The target was an archaeal dihydrofolate reductase.

Target sequence: MTEIIIIAALAKNRVIGKDNSLPWSLPEDLKHFKETTRGNAVIMGRRTFESIGGGKALPERLNIILSRSMNEIDGSYISRSLDEAVQLCEDKGYNKIFIIGGSSVYAEALGTATKMILSEIPEDYEGNVFFPEFGEEWKEVSRDKQEGFDIVTYRKE

Starting binder, a minibinder: QLSLQEMMKELIRMYFVLDEMKEKVKKGNGNGKGKEEAERLEFFSEIILELMKIVQEMMKKEEEENQ

Modelled complex:
Amino acid sequence: MTEIIIIAALAKNRVIGKDNSLPWSLPEDLKHFKETTRGNAVIMGRRTFESIGGGKALPERLNIILSRSMNEIDGSYISRSLDEAVQLCEDKGYNKIFIIGGSSVYAEALGTATKMILSEIPEDYEGNVFFPEFGEEWKEVSRDKQEGFDIVTYRKE
Amino acid sequence: QLSLQEMMKELIRMYFVLDEMKEKVKKGNGNGKGKEEAERLEFFSEIILELMKIVQEMMKKEEEENQ
Repeated sequence: MTEIIIIAALAKNRVIGKDNSLPWSLPEDLKHFKETTRGNAVIMGRRTFESIGGGKALPERLNIILSRSMNEIDGSYISRSLDEAVQLCEDKGYNKIFIIGGSSVYAEALGTATKMILSEIPEDYEGNVFFPEFGEEWKEVSRDKQEGFDIVTYRKE
Repeated sequence: QLSLQEMMKELIRMYFVLDEMKEKVKKGNGNGKGKEEAERLEFFSEIILELMKIVQEMMKKEEEENQ
């Protein structure tokens, strides 16, 4: 059974980015992200690809970039829609698929994902990129407290 | 000359590359040398994380000065 999972870190005011960068540094969240996604597929938009990996694929993961205009890049695949990207992941034998941003990709994924793993930071941050609002159909099923943030898992009911 | 934002991106990339290297060393059926190398790579990974904290604090101070 293929799992489509949103993974994100967001401030109390739902900021996820400022000017193509993160407004915070949370090393334990980066470690969590690395360990959670390793060995699986990751789907991202172009800006996220350029900011997280510096324009290079993240090692040990199937990397798919959602873009209508990009040509293929070494180590990564290009898909023109989320459905296309998911099908490509399944064709390559991946059954855990992480949506890693940015804002528009998260918004599209809310309709398809069944699980979210959110790192919730208890402070507001200044920023201009936001995690999309989501409804009460998303139920908190666990909360793991960390230093400076909580790892909160939601499932869609 | 690298901006603070570019330095942060490079540190994140190095962190992921070090993780790949640690896994390769472990799979090489670590004898005494393999275990020592994995420990050195883990130590370096922790230094990278500390550098990320420093760069982020510098970026925060730079932003405050530009206000």

All structures and outcomes below were predicted by computation, and none was measured experimentally.

## Design 1: D19Y

Variant D19Y had lower predicted affinity than its parent, the starting binder. On binder helix 1, D19 had formed salt bridges with target K34 and R38, despite lying near the like-charged target E60. Tyrosine cannot replace that charge pairing, which may explain why the variant could not be placed reliably on the target.

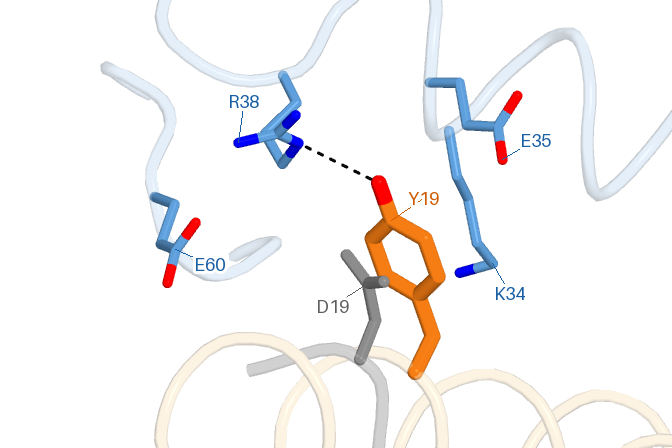
D19Y beside target K34, E35, R38 and E60, with the old side chain in gray, the new one in orange and target residues in blue. Here and below, any dashes link polar atoms that lie close in one sampled model; the text follows the consensus of the predictions, so the two can differ.

## Design 2: F16M

Introduced into helix 1, F16M compromised the predicted affinity. Binder F16 had nestled among target L30, F33, K34, L58, P59 and R61. The variant's binding mode was uncertain, but a slim, flexible methionine probably filled this largely hydrophobic site less well than a flat ring.

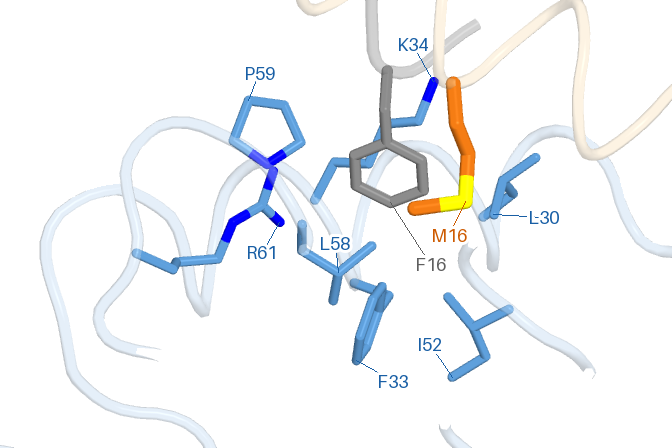
F16M among target L30, F33, K34, I52, L58, P59 and R61.

## Design 3: M52H

With M52H on helix 2, the binder was predicted to grip the target about as well as before. Methionine had rested against target L30, whereas histidine lay against target S25 and hydrogen-bonded to it. Elsewhere, binder Q5 gained a hydrogen bond to the backbone of target D19, binder K53 left target P27, and binder E63 no longer sat near the like-charged target E126. Gains and losses apparently balanced, and the parent was kept.

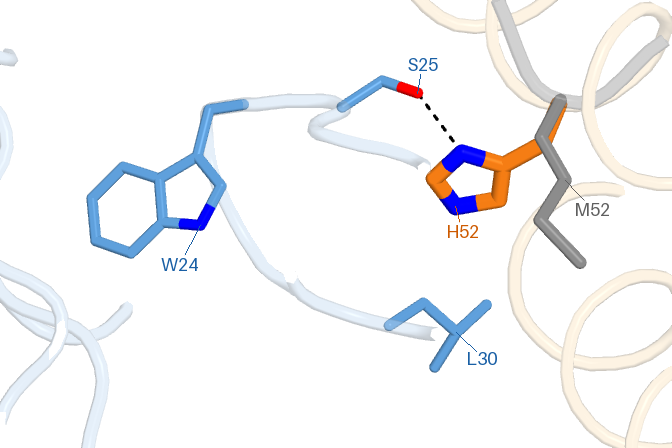
M52H with target W24, S25 and L30.

## Design 4: I12V

I12V on helix 1 left modelled binding essentially as it was. Isoleucine had only grazed target I52, and valine grazed target L30 and I52. Trimming so light a hydrophobic contact seemed to cost little, but the substitution was not retained.

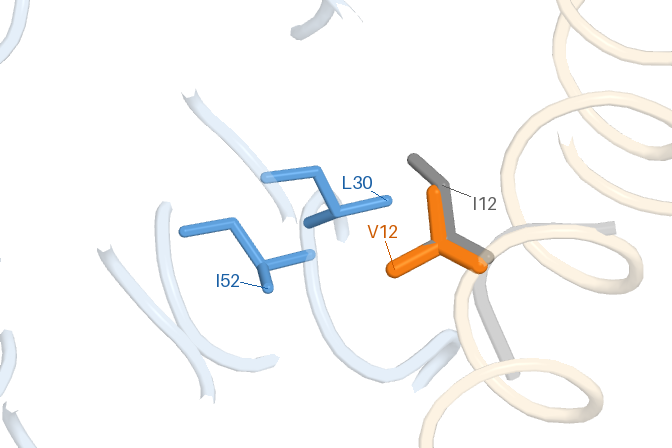
I12V near target L30 and I52.

## Design 5: Q56H

In predicted binding, the Q56H variant was improved, and it became the parent. On binder helix 2, glutamine had lain against target W24 and S25 and hydrogen-bonded to the backbone of target P23. Histidine kept the packing without that bond. Its flat ring may have fitted this loop better, although no new contact accounted for the gain.

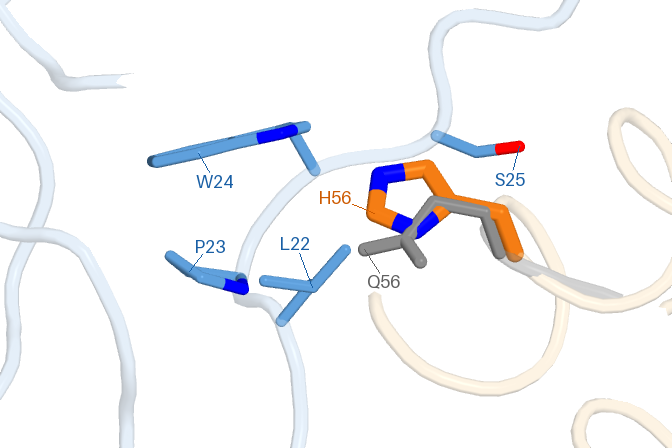
Q56H against target L22, P23, W24 and S25.

## Design 6: D19L/E20Q

Predicted binding by the D19L/E20Q variant trailed far behind that of the parent, and no dependable complex emerged. The pair removed two acids from helix 1: D19, the partner of target K34 and R38, and E20, which had leaned on target P59 and E60. Loss of the D19 salt bridges would agree with design 1, but the two effects could not be separated.

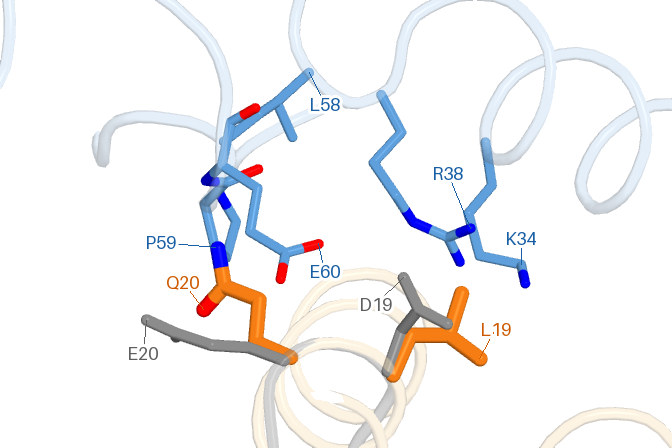
D19L/E20Q laid onto the earlier design's pose, with target K34, R38, L58, P59 and E60.

## Design 7: E46S/K53E

Variant E46S/K53E had a predicted affinity similar to the parent's and was set aside. On helix 2, serine gave up the salt bridge from binder E46 to target K31 and made no lasting contact. Glutamate at 53 packed against target P27 as lysine had, and binder Q5 gained a hydrogen bond to the backbone of target D19. Either the salt bridge mattered little or the other changes offset its loss.

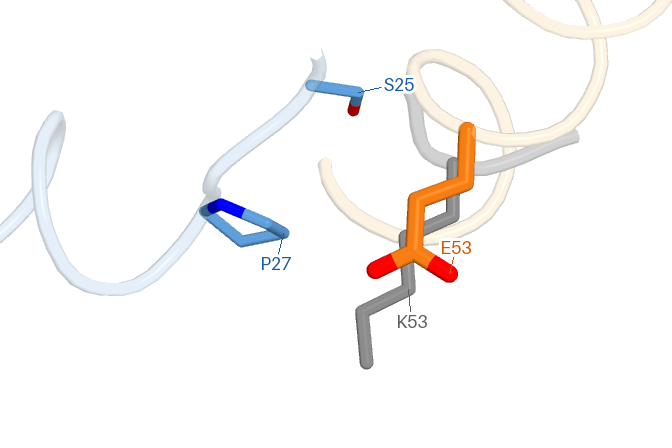
K53E with target S25 and P27.

## Design 8: I12K/E63K

Introduced together, I12K/E63K severely compromised the predicted affinity and left the binder's position unresolved. In this parent, binder I12 packed against target L30 and I52, while E63 on helix 2 formed a salt bridge with target K18. One lysine brought charge to a hydrophobic contact and the other could have turned attraction into repulsion. Either might have been responsible.

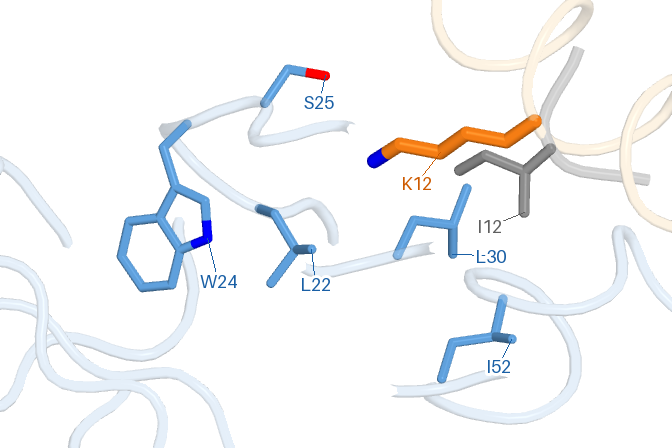
I12K among target L22, W24, S25, L30 and I52.

## Design 9: M8F/L49T

With M8F/L49T, the binder was expected to grip the target less well, and its placement was unreliable. M8 on helix 1 had merely brushed target S25, while L49 on helix 2 had packed against target P27. The smaller, more polar threonine may have covered the proline poorly, or the phenylalanine may have been hard to accommodate.

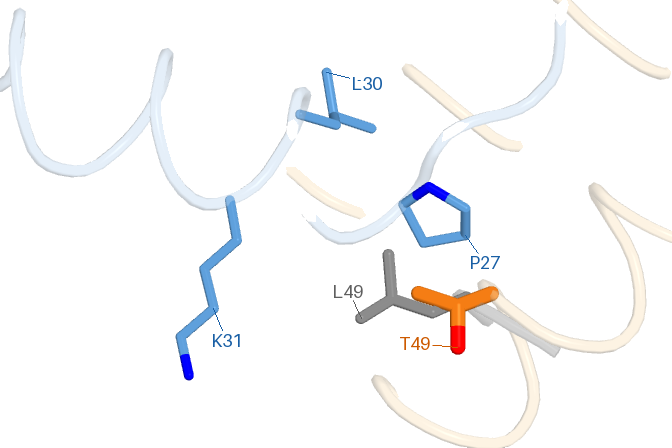
L49T near target P27, L30 and K31.

## Design 10: L49F

L49F in the binder weakened predicted binding and yielded no trustworthy arrangement of the two chains. Phenylalanine is hydrophobic like leucine, but larger and more rigid. The contact with target P27 therefore seemed to depend on size and shape as well as nonpolar character.

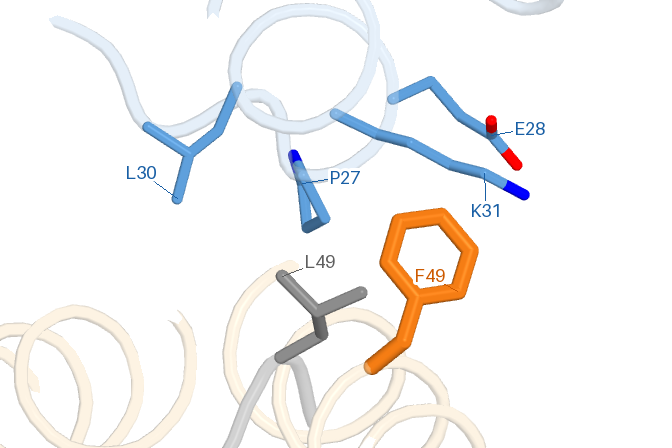
L49F near target P27, E28, L30 and K31.

## Design 11: E20G

In modelled binding, the E20G variant was about unchanged, so the parent stayed. Binder E20 had packed against target P59 and E60, whereas glycine made only slight contact with the latter. This side chain appeared dispensable, which made D19L the likelier, though unproven, source of the loss in design 6.

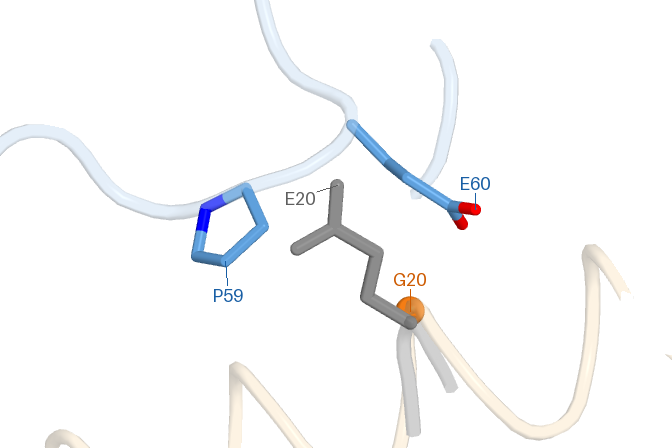
E20G beside target P59 and E60.

## Design 12: K9M

Predicted binding by the K9M variant resembled that of the parent, and it was not carried forward. Lysine and methionine both lay against target S51 from binder helix 1. That contact apparently had no need of a positive charge.

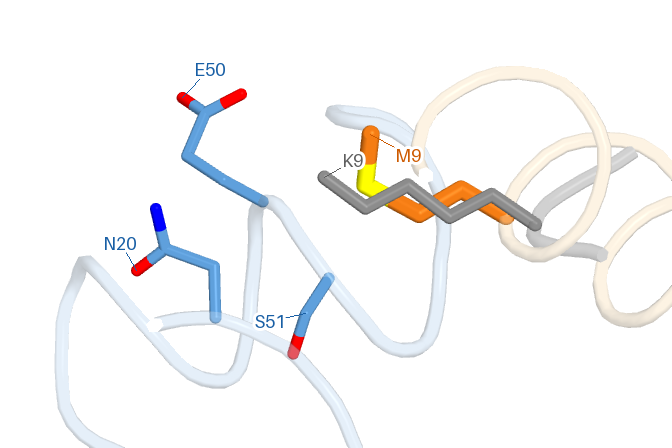
K9M with target N20, E50 and S51.

## Design 13: R13E

Variant R13E had lower predicted affinity than the parent and no well-defined binding mode. R13 on binder helix 1 had been close to the like-charged target K56, so an acid might have seemed a natural partner. The contacts did not explain the result, and charge alone was a poor guide here.

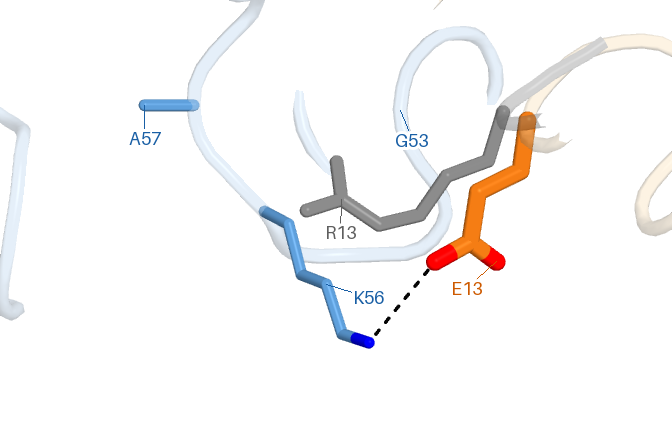
R13E near target G53, K56 and A57.

## Design 14: K53Q

Introduced into helix 2, K53Q improved the predicted affinity and joined Q56H in the parent. Glutamine kept lysine's packing against target P27 and added a hydrogen bond to target S25. Binder Y15 also gained a hydrogen bond to target K34. A neutral polar side chain may have suited this uncharged patch better than lysine, though the contribution of either bond was unclear.

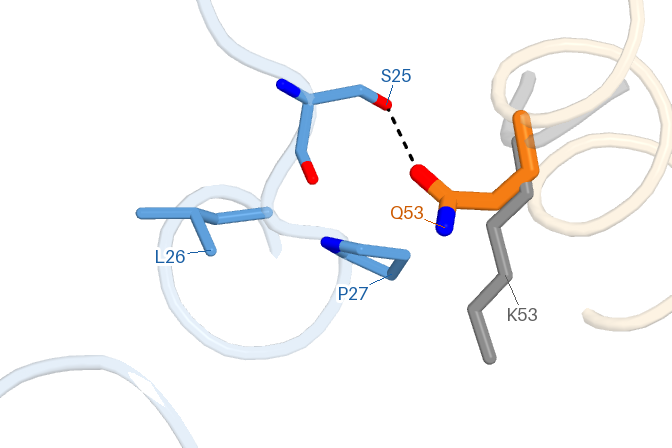
K53Q with target S25, L26 and P27.

## Design 15: L49F

With L49F, now on the K53Q/Q56H parent, the binder was predicted to grip the target far worse. Leucine had again packed against target P27, and the variant again could not be positioned with confidence. The repeat supported the inference that phenylalanine fitted this site poorly.

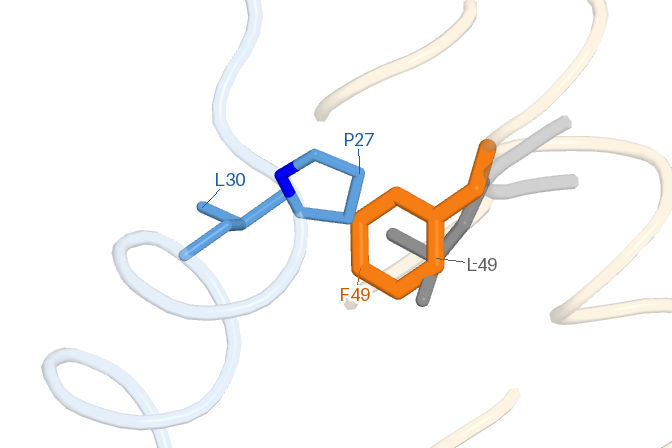
L49F near target P27 and L30.

## Design 16: F16M

F16M in the same parent greatly weakened predicted binding. Binder F16 still occupied the site between target L30, F33 and K34 and the loop bearing target L58, P59 and R61. As in design 2, methionine gave no credible complex, suggesting that the ring served as an anchor.

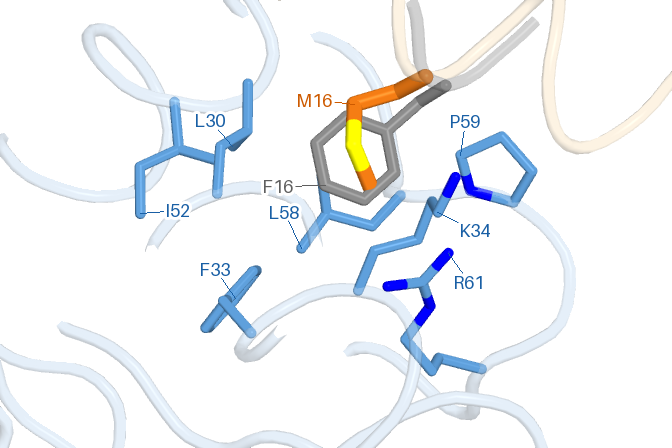
F16M among target L30, F33, K34, I52, L58, P59 and R61.

## Design 17: K9Q/R13Y

In predicted binding, the K9Q/R13Y variant was greatly improved, and both substitutions entered the parent. Binder Q9 kept the contact with target S51 and also reached target G54. Binder Y13 packed against target G53 and K56, removing the like-charge pairing, while binder E10 gained a salt bridge to that lysine.

Glycine leaves backbone exposed, so a flat ring could plausibly cover this surface in a way that neither arginine nor glutamate could. Neither substitution was tested alone, however, so the credit belonged to the pair.

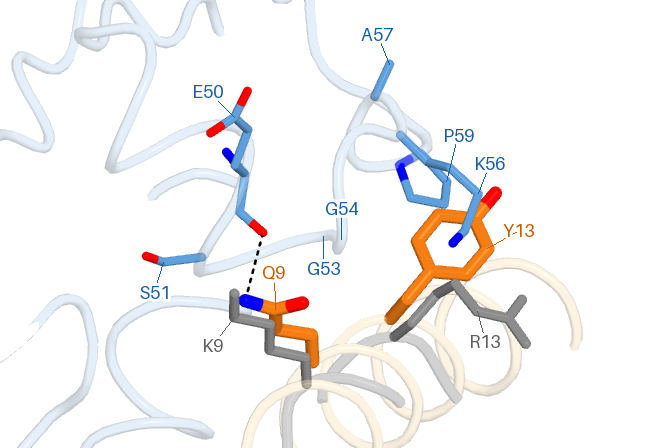
K9Q/R13Y with target E50, S51, G53, G54, K56, A57 and P59.

## Design 18: M8R/Q53T

Predicted binding by the M8R/Q53T variant was close to that of the parent, which was kept. Binder M8 had made no persistent contact, whereas arginine hydrogen-bonded to target S21 and the backbone of target L22 and W24. Threonine at 53 lost the hydrogen bond to target S25 and only skimmed that residue and target P27. The new bonds brought no evident net benefit.

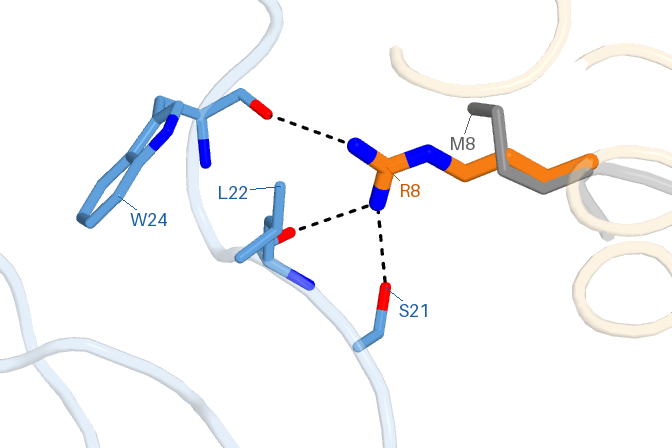
M8R with target S21, L22 and W24.

## Design 19: Q53T

Variant Q53T had a predicted affinity similar to the parent's and was not adopted. Threonine again made only glancing contact with target S25 and P27, and binder E23 lost its salt bridge to target R38. Glutamine's hydrogen bond thus appeared unnecessary in this background. The result also suggested that M8R had added little in design 18, perhaps because its polar partners were equally well served by water.

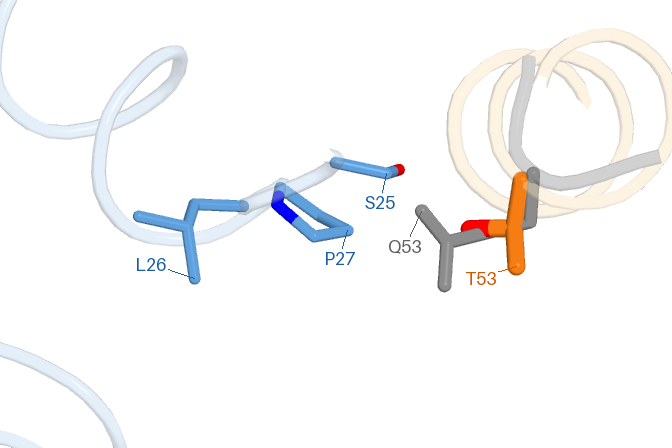
Q53T with target S25, L26 and P27.

## What the predictions favored

The best binder was design 17, carrying K9Q/R13Y/K53Q/Q56H. It had a confidently modelled interface and far better predicted binding than the starting binder.

Final sequence: QLSLQEMMQELIYMYFVLDEMKEKVKKGNGNGKGKEEAERLEFFSEIILELMQIVHEMMKKEEEENQ

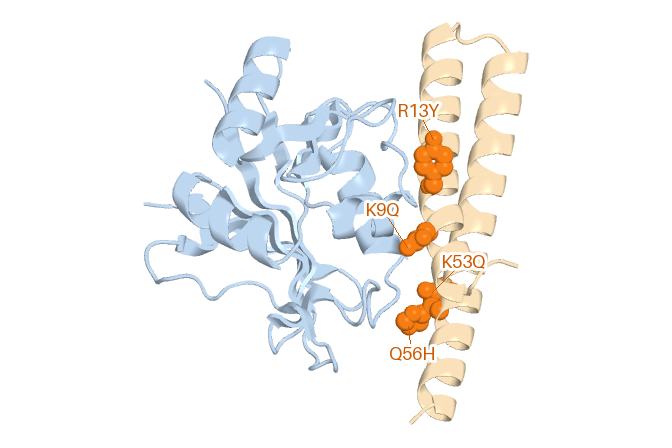
The final complex, with the target in pale blue, the binder in pale orange and side chains that differ from the start as orange spheres.

On binder helix 1, the predictions favored the aromatic F16 in the site around target L30, F33 and L58, and the acidic D19 facing target K34 and R38. Neighboring binder Y15 added packing and a hydrogen bond to target K34, but was never varied. Binder Q9 and Y13 were favored together along the target stretch from S51 to K56, and position 12 accepted either isoleucine or valine.

On binder helix 2, they favored leucine at 49 against target P27, histidine at 56 against target P23, W24 and S25, and a neutral polar residue at 53, either glutamine or threonine. Binder positions 20 and 52 tolerated the changes tried, and extra hydrogen bonds did not reliably improve predicted binding.

The predictions argued against methionine at binder position 16, phenylalanine at 49, glutamate at 13 and giving up the acid at 19. They also disfavored I12K/E63K and M8F/L49T, in each case only as a pair.